Client: What chemical problem does this site on the DUF3861 domain-containing protein pose?

Consultant: It mixes oily helical surface with lysines, arginines and acidic residues. A binder has to cover the nonpolar parts while leaving nearby charges with partners or access to water. Every structure here is computed, and each verdict on binding is a prediction from a modeled interface, not a measurement.

Client: The target sequence is: MPGHRFRITVEALNDRKGDPVDKAPLSFEVENHDDILGIVERIKSREDLNFGEDKSAAFAVGLKLFSEVMIENRKHPVFAPLREAFKEFMVGLKKGPQQ

The starting binder is: QSVYEIVESFLFEDPKEVAEDVEFIAAVSDSDEYVIEFILQLFREEKYPLKSKESPKELYKELKKKLPDYAKDIESLYEEVKNE

Predicted complex (target, then binder):
Amino acid sequence: MPGHRFRITVEALNDRKGDPVDKAPLSFEVENHDDILGIVERIKSREDLNFGEDKSAAFAVGLKLFSEVMIENRKHPVFAPLREAFKEFMVGLKKGPQQ
Amino acid sequence: QSVYEIVESFLFEDPKEVAEDVEFIAAVSDSDEYVIEFILQLFREEKYPLKSKESPKELYKELKKKLPDYAKDIESLYEEVKNE
Repeated sequence: MPGHRFRITVEALNDRKGDPVDKAPLSFEVENHDDILGIVERIKSREDLNFGEDKSAAFAVGLKLFSEVMIENRKHPVFAPLREAFKEFMVGLKKGPQQ
Repeated sequence: QSVYEIVESFLFEDPKEVAEDVEFIAAVSDSDEYVIEFILQLFREEKYPLKSKESPKELYKELKKKLPDYAKDIESLYEEVKNE
């Protein structure tokens, strides 16, 4: 089953002093087994998270991009300290709020 | 990277380790369809024997243990592939 394909672009706007940055944007294409844009909308709709629109999008996009690399490189030692905690985090996130 | 390519990376792993990895993938994924396709391809990889010399039946048992929410799907897929 082919994945969903996306183009990701990161454009620097201002530095920490507020000065404009004149650099070419970073752009790259990825494949994700989930529809990232659909996940963005679901995260935005989560009243229990309440991150705001832009932060919800950043959270969802970051989460799916990072986790896809983990799936594709599951034995890489860089992930070893995080693997169990990340699984528990994802299970909790997907279940939603608990009382 | 396609499900088939990821499944090929499981070559030479024992069934318990494979089931743990599938459990992780299922936790990360928001698509039951993706998880089900992944399991189907694992059962079909009998052409590429897993590291262990145990039968596909051992993989079946470990998957049901680690993925109870998918137990009925796992049973149906296992029977389907056995009859191919």

The first step mutates the binder with Y34Q. What happens?

Consultant: It underperforms the starting design in silico. The binder's Tyr34, in helix 3, rests against target His33, whereas glutamine only grazes that area. Binder Ser29 also stops packing on His33, so the ring may support this whole corner.

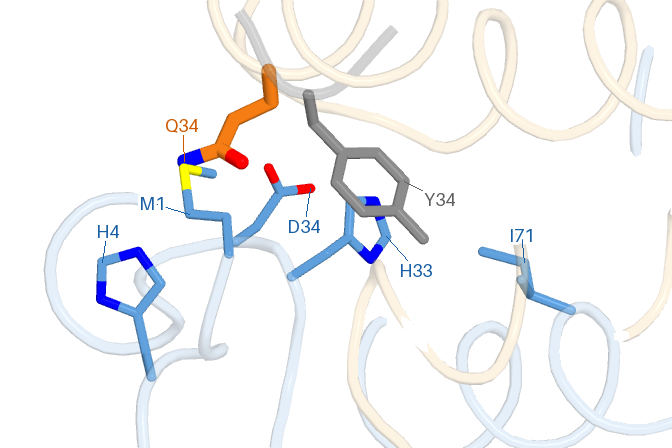
Y34Q near target Met1, His33 and Asp34, with the old side chain gray, the new one orange and target residues blue. Here and below, any dashes link polar atoms that lie close in one sampled model; the discussion ignores those that don't recur across predictions.

Client: What about A27P with S29G?

Consultant: Predicted affinity is far lower, and no reliable pose emerges. Originally both binder positions hydrogen-bond through their backbones to target Lys94, and Ser29 also bonds to target His33. Proline may distort the end of helix 2 and glycine may loosen the following loop, but their effects cannot be separated.

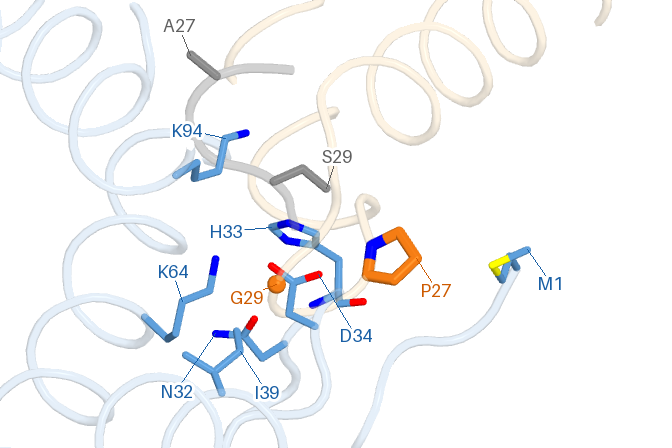
A27P and S29G laid onto the earlier pose, near target His33, Asp34 and Lys94.

Client: And A27M with S29A?

Consultant: The pair underperforms in silico. Methionine reaches target Lys87 and Val91, and the backbone bonds to Lys94 survive. Alanine, however, gives up serine's hydrogen bond to target His33, and binder Asp30 now sits close to the like charge of target Asp34. Either change could outweigh the added packing.

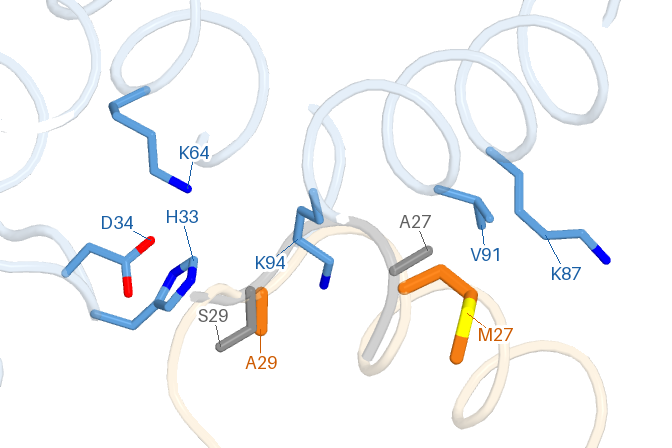
A27M and S29A near target His33, Lys87, Val91 and Lys94.

Client: How does V28R fare?

Consultant: Its predicted affinity is much lower. Binder Val28, in helix 2, packs against target Ile71 and Phe86. Arginine forms salt bridges with target Asp34 and Glu68, but leaves Phe86 and approaches the positive Lys64. The new polar bonds probably cannot repay the cost of placing charge at an oily spot.

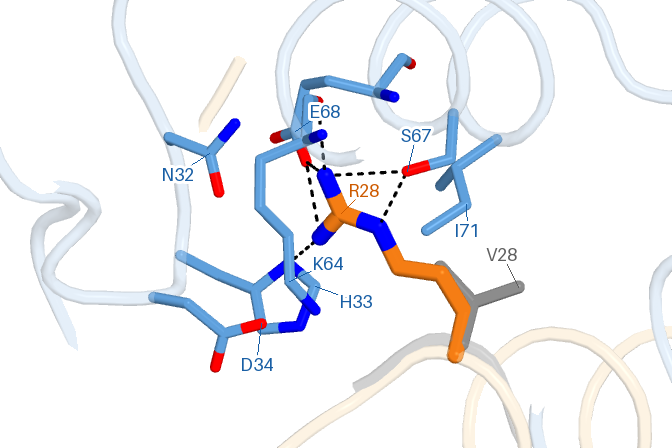
V28R among target Asp34, Lys64, Glu68 and Ile71.

Client: What does E37R do?

Consultant: It performs about the same in silico, so the starting design remains the current lead. This helix 3 position goes from brushing target Met1 to packing against it, a contact that seems to add little.

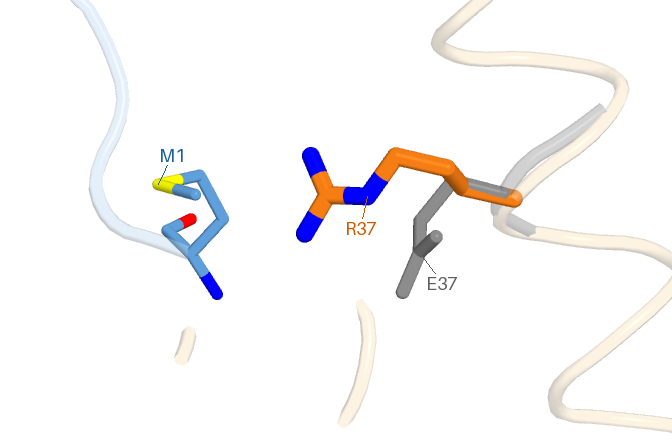
E37R beside target Met1.

Client: How about F10M with V28Y?

Consultant: Predicted affinity is lower. Methionine keeps phenylalanine's packing on target Arg74, while tyrosine extends to target Ser67, Met70 and Met90. Binder Phe24 loses target Phe86, though, and binder Ser9 loses a backbone bond to Arg74. The larger ring might displace its neighbor, but neither mutation is isolated.

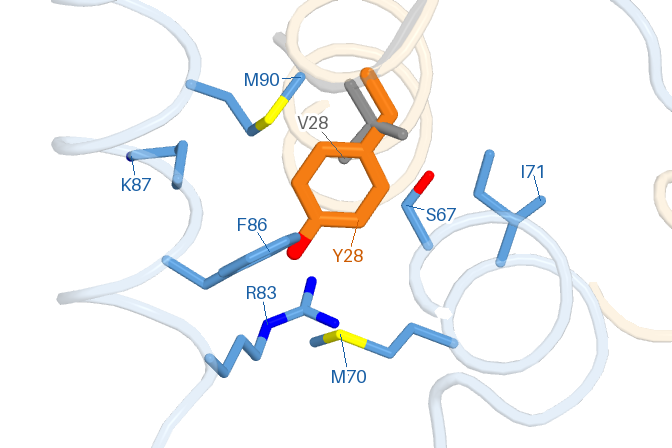
V28Y among target Met70, Ile71, Phe86 and Met90.

Client: What comes of D30Y?

Consultant: It outperforms in silico and becomes the current lead. Binder Asp30, in the loop after helix 2, forms a salt bridge with target Arg42. Tyrosine gives that up but keeps the backbone bond to target Asp34 and packs against Asp34, Ile39, Arg42 and Lys94. Arginine and lysine have long carbon stems, and covering these and the isoleucine is plausibly worth more than the ion pair.

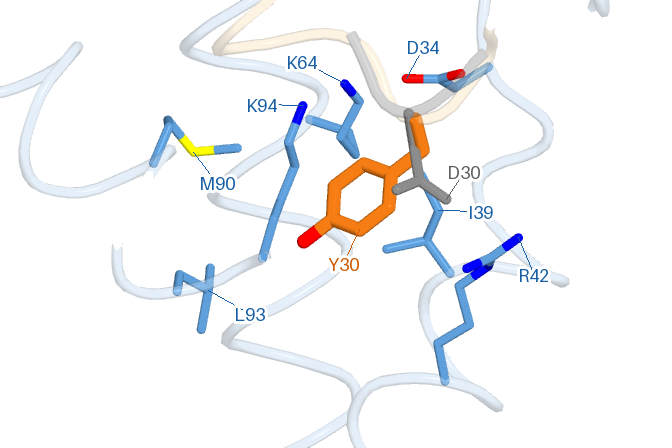
D30Y among target Asp34, Ile39, Arg42 and Lys94.

Client: On that lead, what about Y34L?

Consultant: Predicted affinity drops. Here binder Tyr34 touches target Met1 and His33, and leucine retains only His33. As with glutamine, binder Ser29 stops packing on that histidine, suggesting that hydrophobicity alone cannot replace the ring's shape.

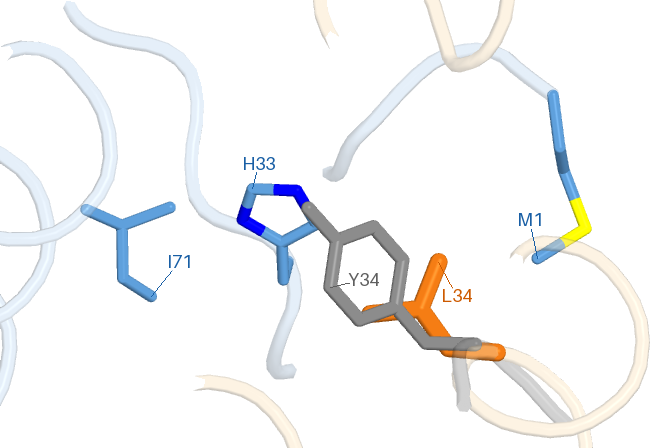
Y34L near target Met1 and His33.

Client: And D21S with S29H?

Consultant: Together they underperform in silico. Binder Asp21, in helix 2, trades salt bridges with target Arg74 and Arg83 for a hydrogen bond to Arg74. Histidine adds packing on target Asp34 and Ile71 but loses serine's bond to His33. Either polar loss could be responsible.

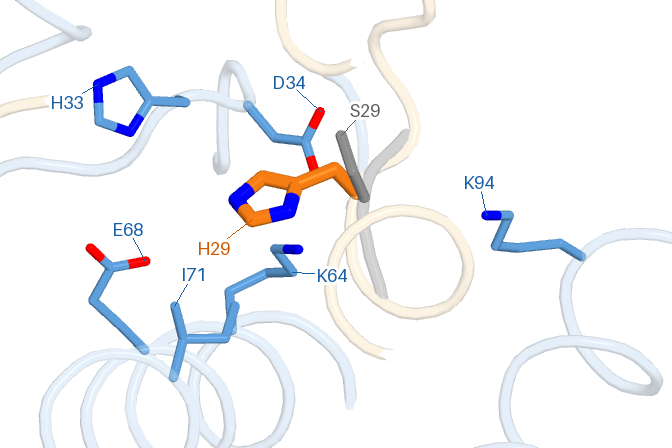
S29H near target His33, Asp34 and Ile71.

Client: What happens with F24E and V28F?

Consultant: The predicted affinity is lower. In helix 2, binder Phe24 covers target Met70, Arg83, Phe86 and Lys87. Glutamate pairs with Arg83 but abandons Met70 and Phe86 and sits near the target's negative Glu84. The new binder Phe28 reaches Met70 and Met90, apparently without compensating, though its own effect is unknown.

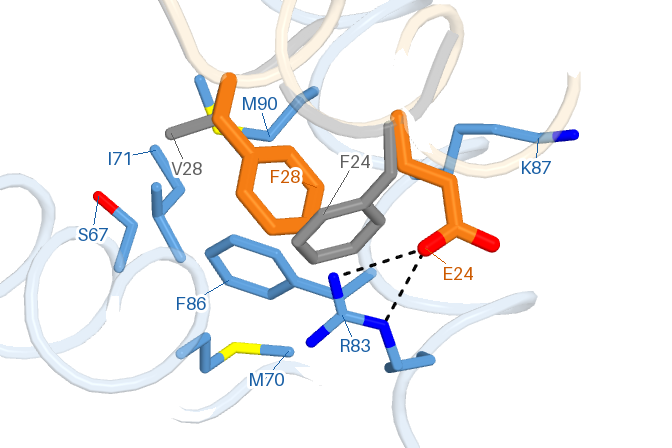
F24E and V28F near target Met70, Arg83, Phe86 and Lys87.

Client: What about E13W with E37V?

Consultant: This variant underperforms by a wide margin in silico. Binder Glu13, in a loop, loses its salt bridge to target Arg74, Glu37 loses its hold on target Met1, and neither replacement makes lasting contact. Binder Ser9 also lets go of Arg74. Since arginine is tolerated at position 37, I suspect E13W, but valine could contribute.

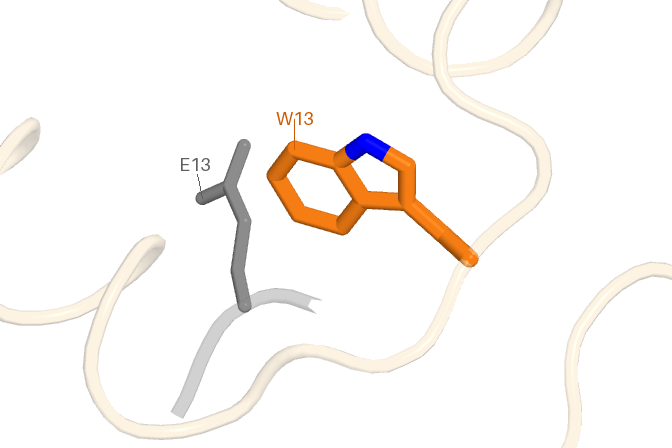
E13W with the old binder laid onto the new pose and no target residue close enough to draw.

Client: How do F10M and Y30F fare together?

Consultant: Predicted affinity is essentially unchanged, and the current lead stays. Methionine again packs on target Arg74. Phenylalanine keeps target Asp34, Ile39 and Lys94, exchanging Arg42 for Lys64 and Met90. This suggests that position 30 needs the ring more than the hydroxyl, and that V28Y is the likelier liability in its earlier pairing with F10M.

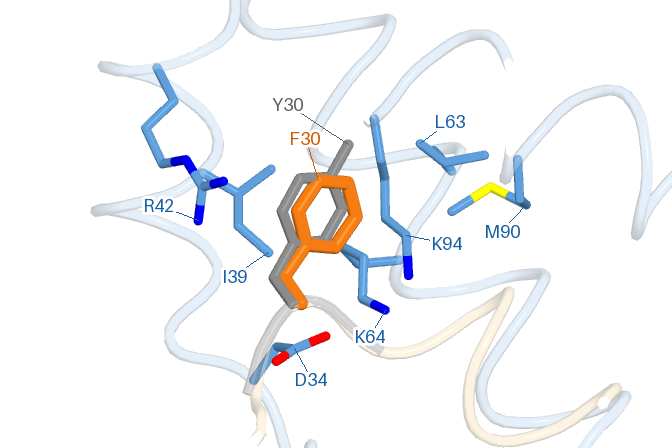
Y30F among target Asp34, Ile39, Lys64, Met90 and Lys94.

Client: And V18A with V28L?

Consultant: Predicted affinity is higher, and both mutations join the current lead. Leucine keeps valine's contacts with target Lys64, Ser67, Ile71 and Phe86 and adds Met90. Binder position 18 has no lasting target contact either way, so leucine is the likelier cause, although it is not isolated. Binder Phe24 loses Phe86 here too, so that loss alone cannot explain the tyrosine result; leucine may simply fit better.

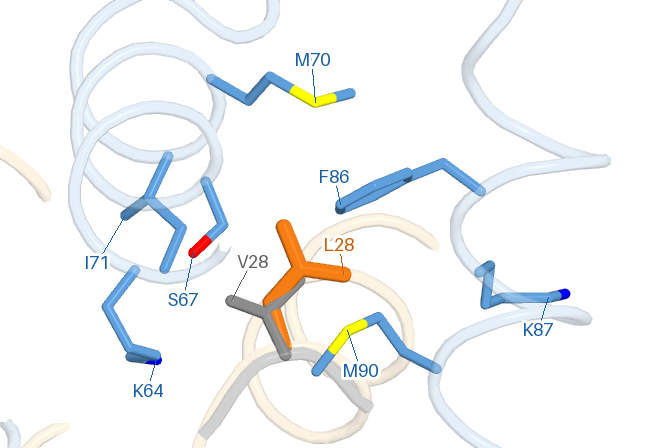
V28L among target Ser67, Ile71, Phe86 and Met90.

Client: What does S31G do?

Consultant: It underperforms in silico. This binder loop position keeps its backbone bond to target Asp34, but neighboring Ser29 stops packing on target His33. Glycine may make the loop too flexible, which contacts alone cannot establish.

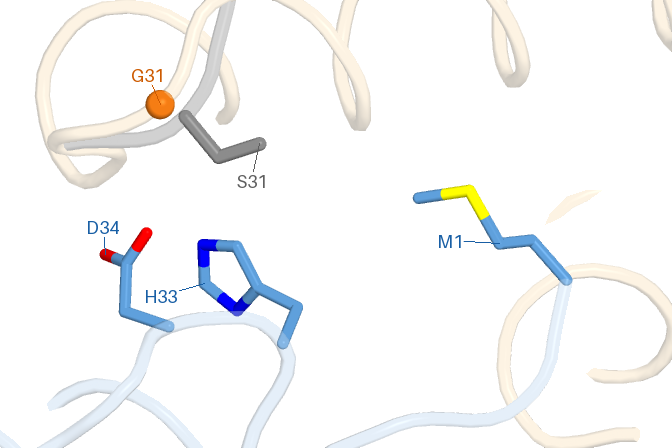
S31G near target His33 and Asp34.

Client: How about Q1S?

Consultant: It matches the current lead in silico without replacing it. At the binder's N-terminus, both side chains pack on target Glu72 and the backbone bond persists, so glutamine's length seems unnecessary.

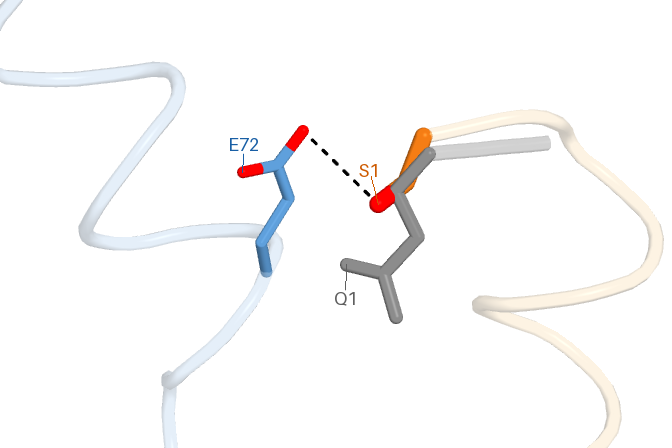
Q1S beside target Glu72.

Client: And S76K?

Consultant: Predicted affinity holds level, so the mutation is not kept. Neither residue at this position in binder helix 5 makes sustained contact with the target.

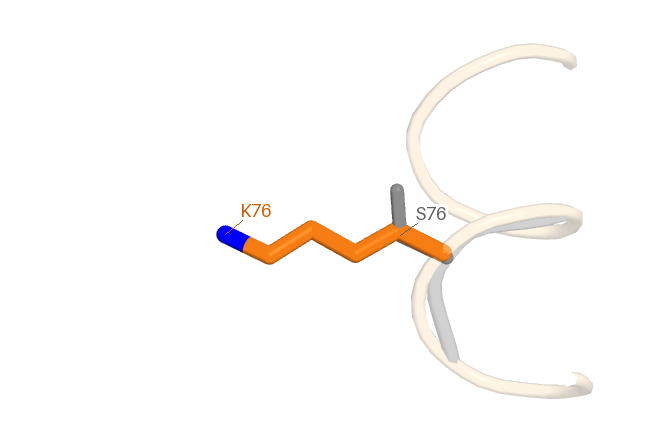
S76K, with no target residue close enough to draw.

Client: What about Q1S with S31D?

Consultant: The pair performs on a par with the current lead in silico and is not adopted. Serine still touches target Glu72. Aspartate preserves the backbone bond to target Asp34 despite the nearby like charge. Position 31 thus seems to tolerate a different side chain better than having none.

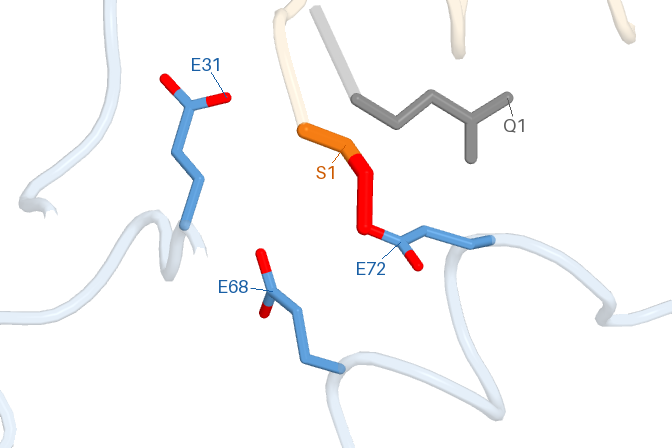
Q1S near target Glu31, Glu68 and Glu72.

Client: Which design is best overall?

Consultant: The one carrying V18A, V28L and D30Y. It far outperforms the start in silico, with a confidently modeled interface. Its sequence is: QSVYEIVESFLFEDPKEAAEDVEFIAALSYSDEYVIEFILQLFREEKYPLKSKESPKELYKELKKKLPDYAKDIESLYEEVKNE

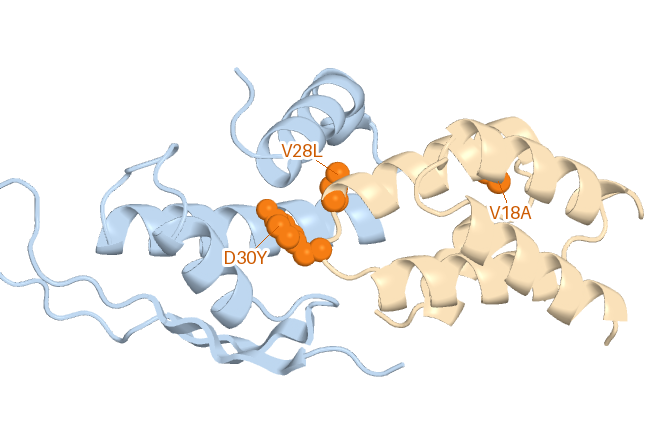
The final complex, with the target pale blue, the binder pale orange and the V18A, V28L and D30Y side chains as orange spheres.

Client: So what does this target want from a binder?

Consultant: The predictions favor a medium-sized aliphatic residue such as leucine at binder position 28, against target Ile71, Phe86 and Met90. They favor an aromatic ring at 30, over target Ile39 and Lys94, and tyrosine at 34, against target His33.

On evidence from paired mutations, they also favor keeping binder Phe24 on target Met70, Ser29 bonded to target His33, and the acidic Glu13 and Asp21 facing target Arg74 and its basic neighbors. Binder positions 1 and 76 look permissive.

They disfavor arginine at 28 and glycine at 31 and, less certainly, aromatics at 28 and proline or glycine in the stretch whose backbone binds target Lys94. Extra salt bridges do not appear to make up for uncovering the oily center.